The target was a bacterial plasmid stabilization protein.

Target sequence: MVIWSEPAKDDLRQIYDYIARGSHYYAEQTVAELIEKTEPIESFPFMGRVVPELMEENVREILSSSYRIIYEILPDLISVLAVIHTKRDFDSAFEDRRPSPVA

Starting minibinder sequence: MSIEELSAMEFILLLIDGAEIMGGPPEFIEKMKRKLEEVKKKYPGDAEAMRRAFEELKREFKEERRKR

Predicted structure:
Amino acid sequence: MVIWSEPAKDDLRQIYDYIARGSHYYAEQTVAELIEKTEPIESFPFMGRVVPELMEENVREILSSSYRIIYEILPDLISVLAVIHTKRDFDSAFEDRRPSPVA
Amino acid sequence: MSIEELSAMEFILLLIDGAEIMGGPPEFIEKMKRKLEEVKKKYPGDAEAMRRAFEELKREFKEERRKR
Repeated sequence: MVIWSEPAKDDLRQIYDYIARGSHYYAEQTVAELIEKTEPIESFPFMGRVVPELMEENVREILSSSYRIIYEILPDLISVLAVIHTKRDFDSAFEDRRPSPVA
Repeated sequence: MSIEELSAMEFILLLIDGAEIMGGPPEFIEKMKRKLEEVKKKYPGDAEAMRRAFEELKREFKEERRKR
């Protein structure tokens, strides 16, 4: 099961608003593509590559439309944590996107 | 529901959220929410029939969005 965190949905909202300044059509196509790109992750959790900034086997990314879709593989679900433009600094963009791994 | 049915339902919920982000017509969004609830109730104990109904609803959502 693939779920999106609320911050990841906020990322989509911000991406839509930014692109829509130039083209509502392109904004819709980009957001729709980003959502649909995550559909196969449920069947193929390891299809993305390990995020090079993190080097953690269970945190992976796929690329779509100049965005990195960052997801985490957990025992019972897969969580999309962030959608980050490829030109953004990863550490800044990914800050505070994961709860502590130790509860 | 099975894990496969829950996963299909969760993806349709994500599509609905995306439509709201994109400013989709409220009537369409409410129609899709209503159809989702109908599928959840219509096929108790028949996971394959429910999964097919969710796949059809997903296709319908994508087609209607493209028309906008």

All structures and binding outcomes described here were predicted by computation, with no experimental measurements behind them.

The first mutant changed the binder from F to N at position 11 and from I to Q at position 21. The predicted effect on affinity was severely detrimental. In the binder's first helix, F11 had rested against target I35 and E39, and I21 against target L12, R13 and Y16; the mutant could not be placed reliably. Loss of hydrophobic surface was a likely cause, although the mutations were not separated. The starting design remained the current lead.

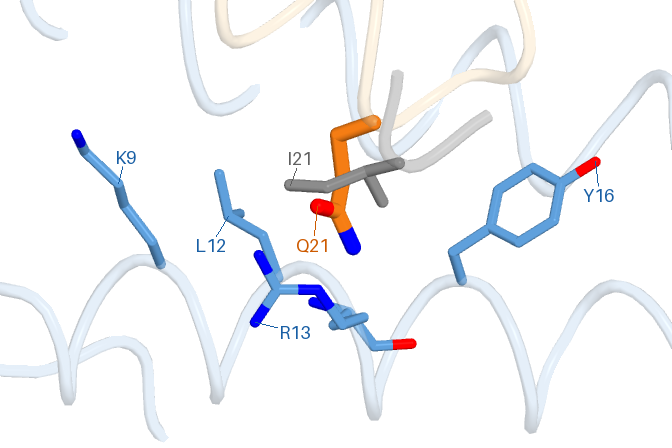
I to Q at position 21, overlaid on the earlier pose, with the old side chain gray, the new one orange, and target K9, L12, R13 and Y16 blue. Only one of the repeated predictions is pictured each time, with dashes for its possible hydrogen bonds; the text counts only contacts that most of the models share.

With L to V at position 6 and K to R at position 58, predicted recognition of the target was intact. Binder V6 only grazed target M1, as L6 had, and R58 kept the lysine's packing and salt bridge with target E39. Binder K62 lost its own bridge to that glutamate. Neither mutation was retained.

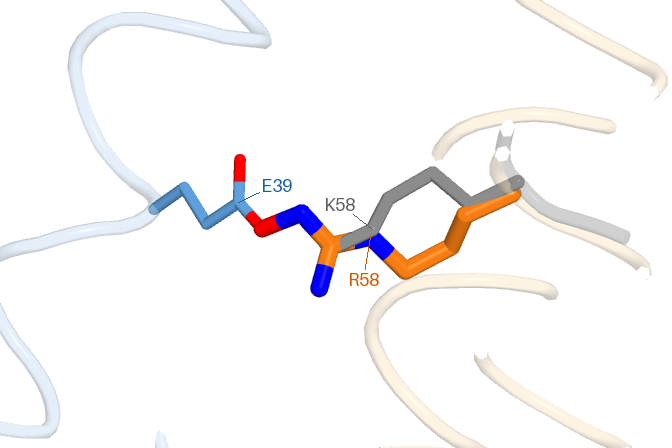
K to R at position 58, with target E39.

R to V at position 68 was, in the prediction, a neutral change. Neither residue at the binder's C terminus made a lasting contact with the target, which probably explained the indifference. The current lead kept its arginine.

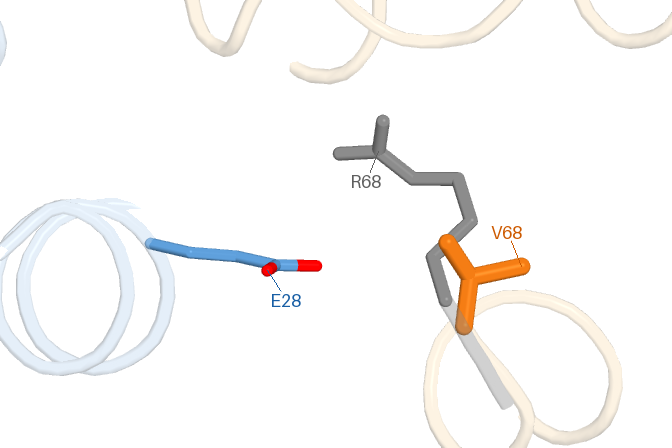
R to V at position 68, with target E28.

Against the current lead, M to L at position 22 gave much weaker predicted binding. Binder M22 had lain against target Y16, E28 and V31, with a backbone hydrogen bond to Y16, whereas the mutant had no dependable binding mode. Since leucine is also hydrophobic, side-chain shape appeared to matter here.

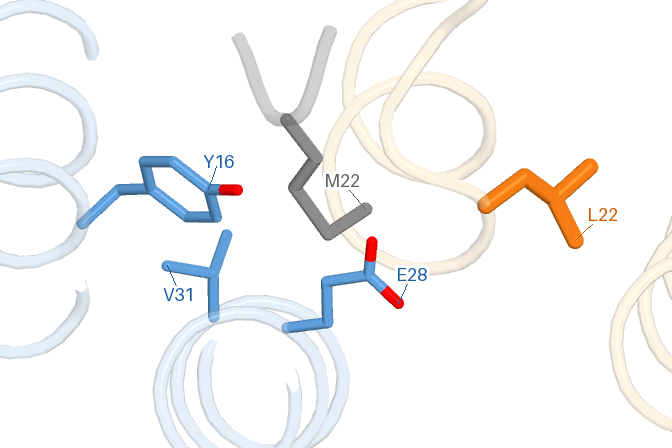
M to L at position 22, overlaid on the earlier pose, with target Y16, E28 and V31.

The expected effect on affinity of S to G at position 7 with R to N at position 51 was beneficial. Binder S7 had formed a hydrogen bond to target E42, while G7 only brushed target M1 and E42. Position 51, in the binder's third helix, had no stable target contact before or after. These contacts did not explain the gain, and neither mutation could be credited alone. Both were carried into the current lead.

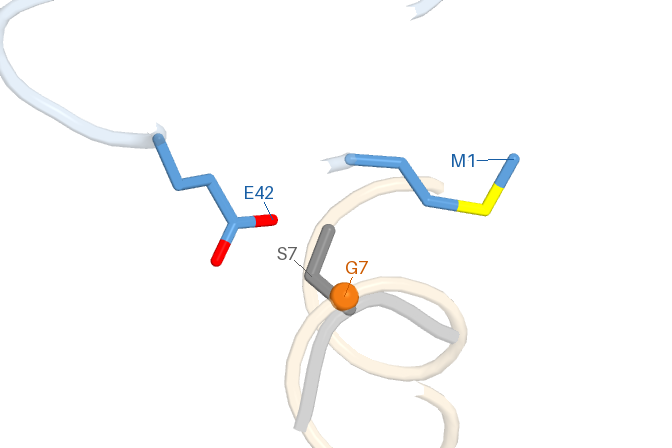
S to G at position 7, with target M1 and E42.

In the mutant with I to L at position 21 and R to Y at position 65, modelled recognition was far poorer. Binder I21 had fitted against target L12, R13 and Y16, and R65 had touched target A32 and formed a salt bridge with E36. No credible complex emerged after the changes. Altered branching, loss of charge or both could have been responsible.

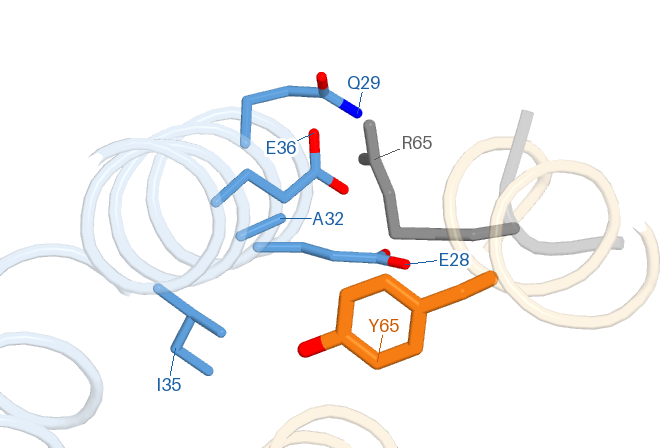
R to Y at position 65, overlaid on the earlier pose, with target E28, Q29, A32, I35 and E36.

G to Q at position 7 with D to E at position 17 was a predicted setback. Binder Q7 made fuller contact with target M1 and E42, and E17 kept the aspartate's salt bridge to target K9 while also packing against it. However, E17 lay near the like charge of target E6, and binder K62 lost its bridge to target E39. The repulsion may have outweighed the added packing, although a cost from replacing glycine could not be excluded.

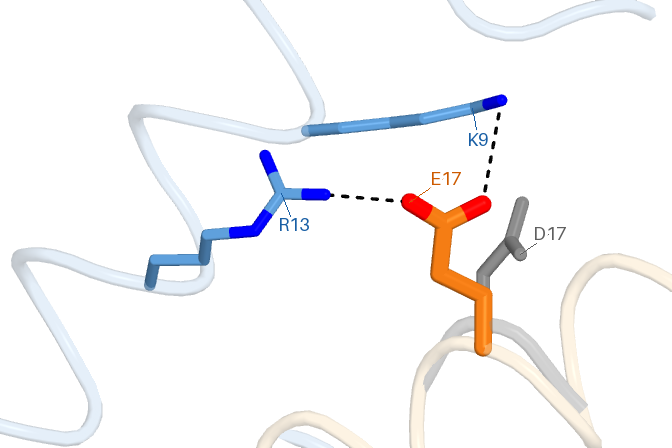
D to E at position 17, with target K9 and R13.

Relative to the current lead, K to L at position 58 with R to L at position 65 was computed to bind much more weakly. Binder K58 and R65 had formed salt bridges with target E39 and E36, respectively, and the mutant found no settled position. Leucine cannot pair with a carboxylate, so this acidic face of the target helix probably favored positive partners.

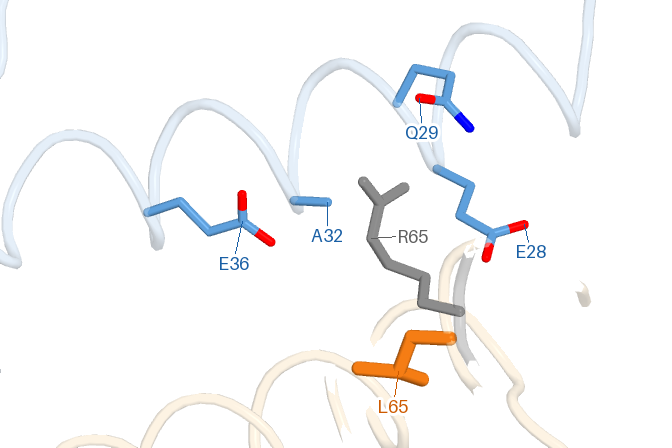
R to L at position 65, overlaid on the earlier pose, with target E28, Q29, A32 and E36.

The predicted effect of R to N at position 65 alone was strongly detrimental. No reliable complex remained. Asparagine is short and uncharged, and presumably could replace neither the arginine's reach across target A32 nor its salt bridge to target E36. This suggested that losing binder R65 had also harmed the double mutants at this position.

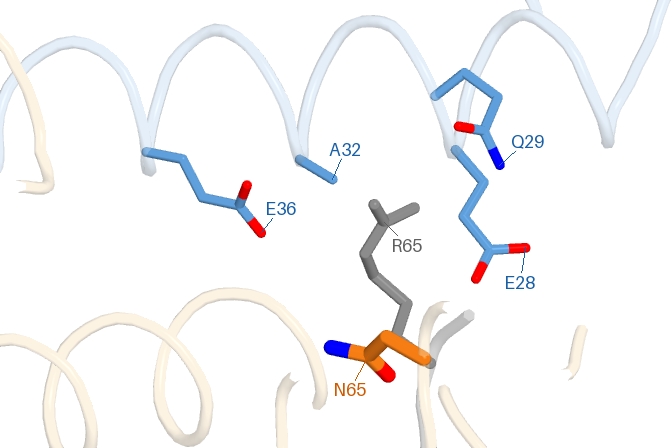
R to N at position 65, overlaid on the earlier pose, with target E28, Q29, A32 and E36.

With L to I at position 15, predicted recognition was much poorer. Binder L15 had made only marginal contact with target I35, yet the mutant's placement became uncertain. So slight a contact did not account for the loss; β-branching may have disturbed the binder's helix or its internal packing.

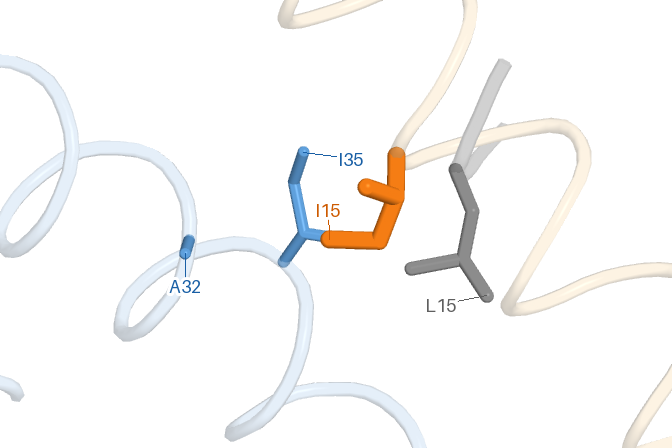
L to I at position 15, with target A32 and I35.

I to W at position 21 was a major setback in the model. The isoleucine's fit among target L12, R13 and Y16 gave way to an unresolved binding mode, perhaps because the indole ring was too large. The earlier glutamine and leucine mutants were also consistent with a narrow shape preference, though each carried a second mutation.

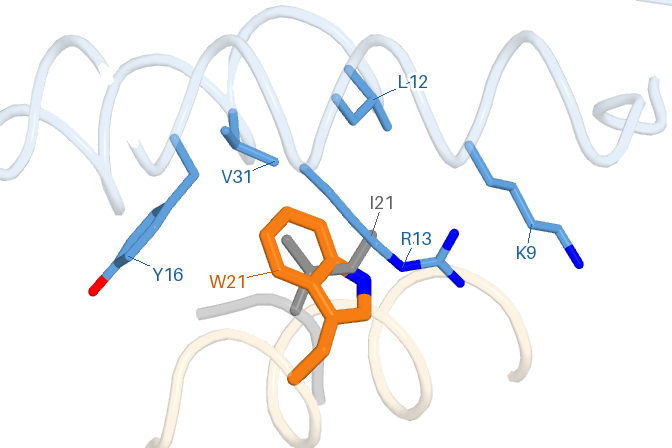
I to W at position 21, with target K9, L12, R13, Y16 and V31.

Compared with the current lead, K to R at position 58 alone gave far weaker predicted binding. Binder K58 had packed against and paired with target E39, but the mutant yielded no trustworthy complex despite keeping the charge. The same mutation had been tolerated alongside V6, before G7 and N51 were adopted. The contacts left this difference unexplained, and the surrounding sequence may have mattered.

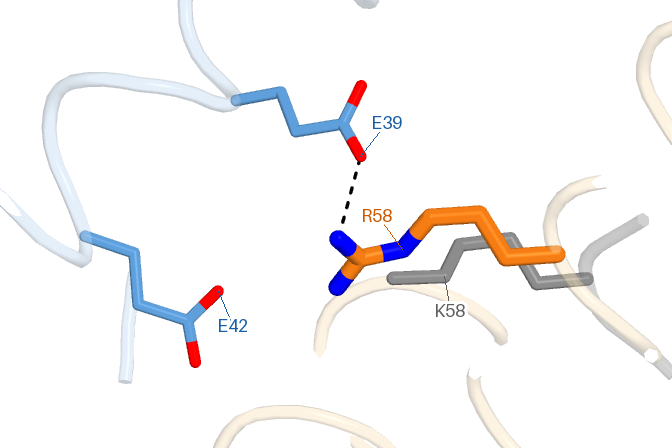
K to R at position 58, with target E39 and E42.

For L to Y at position 15, the expected effect on affinity was highly detrimental. Where the leucine had skimmed target I35, tyrosine left the binder without a well-defined placement. With both an isomer and a larger aromatic residue disfavored, binder L15 seemed to have a structural role that depended on its shape.

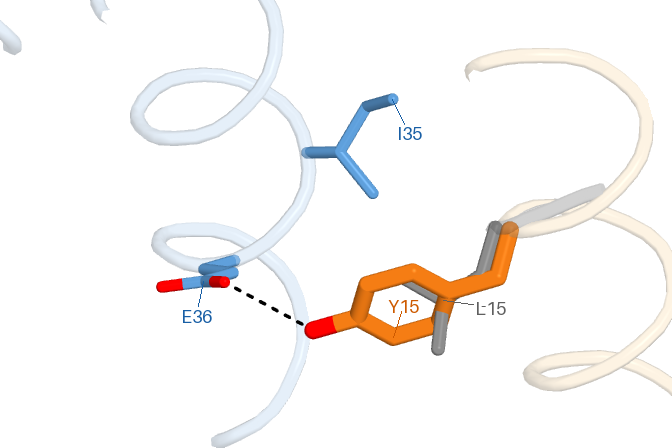
L to Y at position 15, with target I35 and E36.

In the mutant with F to Y at position 11, predicted recognition was better. Binder Y11 lay against target I35 and E39 just as F11 had. The hydroxyl may have suited the polar surroundings, but no new hydrogen bond was seen to explain the gain. Binder K62 lost its salt bridge to target E39, suggesting that this bridge was dispensable. The mutant became the current lead.

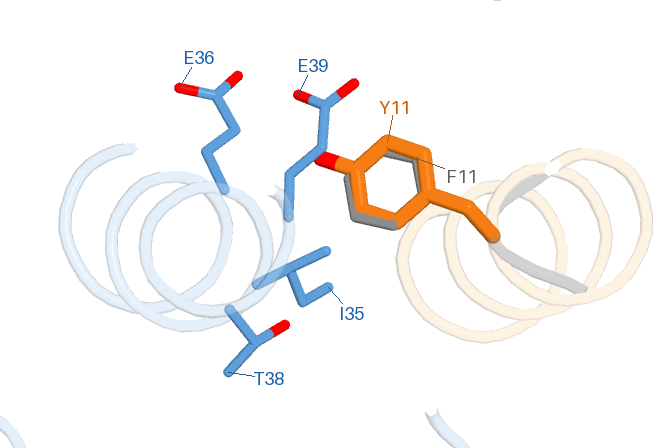
F to Y at position 11, with target I35, E36, T38 and E39.

M to F at position 22 was a large predicted setback. Binder M22 had still contacted target Y16, E28 and V31, and the phenylalanine mutant could not be positioned with any certainty. A rigid ring probably fitted poorly where the flexible methionine had been accommodated.

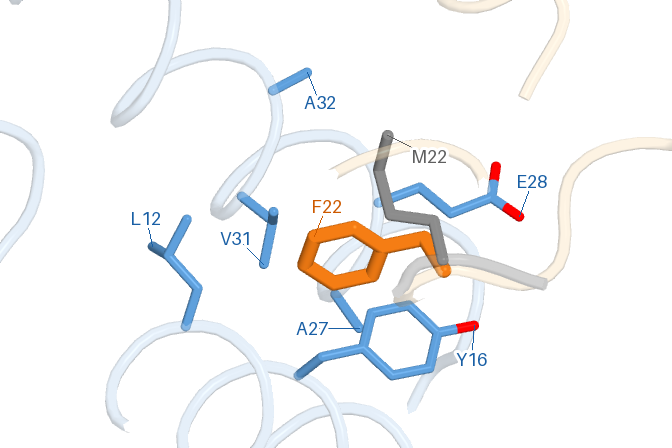
M to F at position 22, overlaid on the earlier pose, with target L12, Y16, A27, E28, V31 and A32.

Against the current lead, R to L at position 68 gave weaker computed binding. In this background binder R68 formed a salt bridge with target E28, whereas L68 made no persistent contact, and binder R65 also lost its packing against target A32. The earlier valine had probably been harmless because there was then no stable bridge to lose.

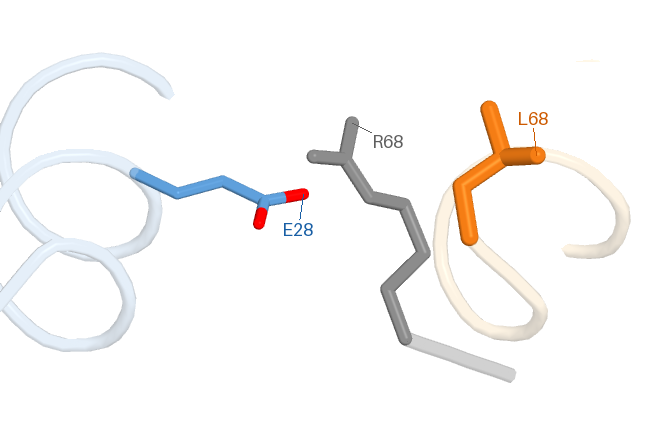
R to L at position 68, with target E28.

The predicted effect on affinity of F to K at position 54 was beneficial. Binder F54 had made no consistent target contact, but K54 reached from the third helix to form a salt bridge with target E39. Packing was also gained between binder L6 and target M1, binder E10 and target I3, and binder K58 and target E39. The added charge pairing may have seated the whole binder more snugly. K54 was carried into the current lead.

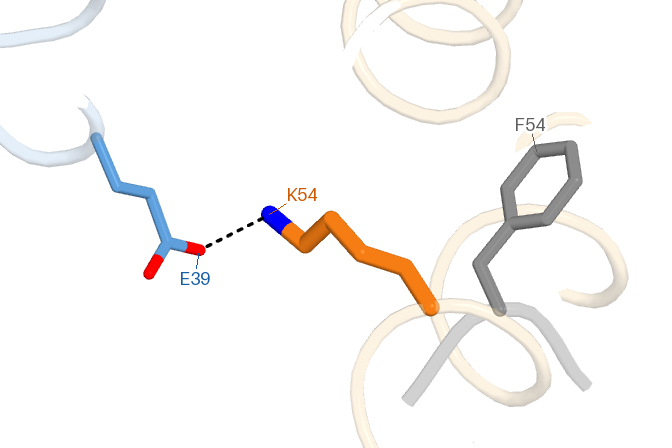
F to K at position 54, with target E39.

With M to I at position 22 and G to L at position 24, modelled recognition was better. Binder I22 kept the backbone hydrogen bond to target Y16 and the contacts with E28 and V31, but no longer packed against Y16. Position 24, in a binder loop, did not steadily engage the target as either residue. The contacts offered no clear reason for the gain, which could have come from either mutation. The double mutant became the current lead.

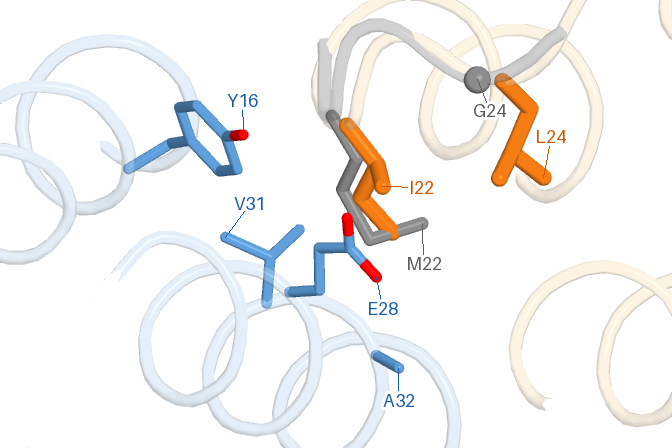
M to I at position 22 and G to L at position 24, with target Y16, E28, V31 and A32.

I to K at position 22 was a severe setback for predicted binding. Binder I22 had sat against target E28 and V31, and the lysine mutant produced no convincing complex. Although lysine might have paired with that glutamate, the cost of partly burying a charge beside target V31 and Y16 probably dominated.

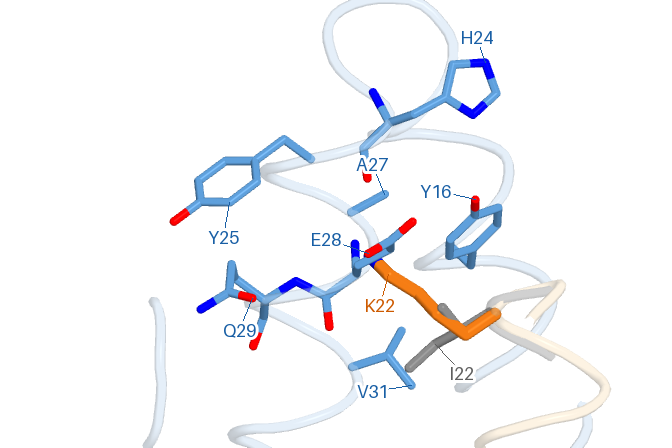
I to K at position 22, overlaid on the earlier pose, with target Y16, H24, Y25, A27, E28, Q29 and V31.

The best design overall carried G7, Y11, I22, L24, N51 and K54. It was predicted to bind far better than the starting design, and its interface was modelled with confidence.

Final minibinder sequence: MSIEELGAMEYILLLIDGAEIIGLPPEFIEKMKRKLEEVKKKYPGDAEAMNRAKEELKREFKEERRKR

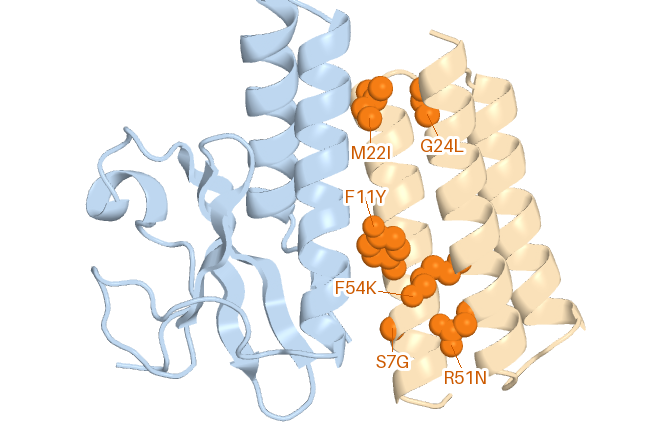
The whole final complex, with the target pale blue, the binder pale orange, and side chains that differ from the start as orange spheres.

The predictions favored a binder with a largely hydrophobic face on its first helix and positive charges on its third. In the first helix, this meant an aromatic residue at position 11, preferably tyrosine, against target I35 and E39, and isoleucine at position 21 against target L12, R13 and Y16. Position 22, against target E28 and V31, accepted methionine, or isoleucine together with L24. Binder L14 covered target W4 and I35 but was never varied, and binder D17 paired with target K9. Along the target's acidic helix, the preferred partners were binder K54 and K58 for E39, binder R65 for E36, and the binder's terminal R68 for E28.

The predictions argued against removing those positive charges, placing tryptophan at position 21, or placing leucine, phenylalanine or lysine at position 22. Glutamine or leucine at position 21 and glutamate at position 17 were also suspect, though tested only in double mutants. Binder L15 was best left in place despite its slight contact, and even conservative exchanges could not be assumed safe against this target.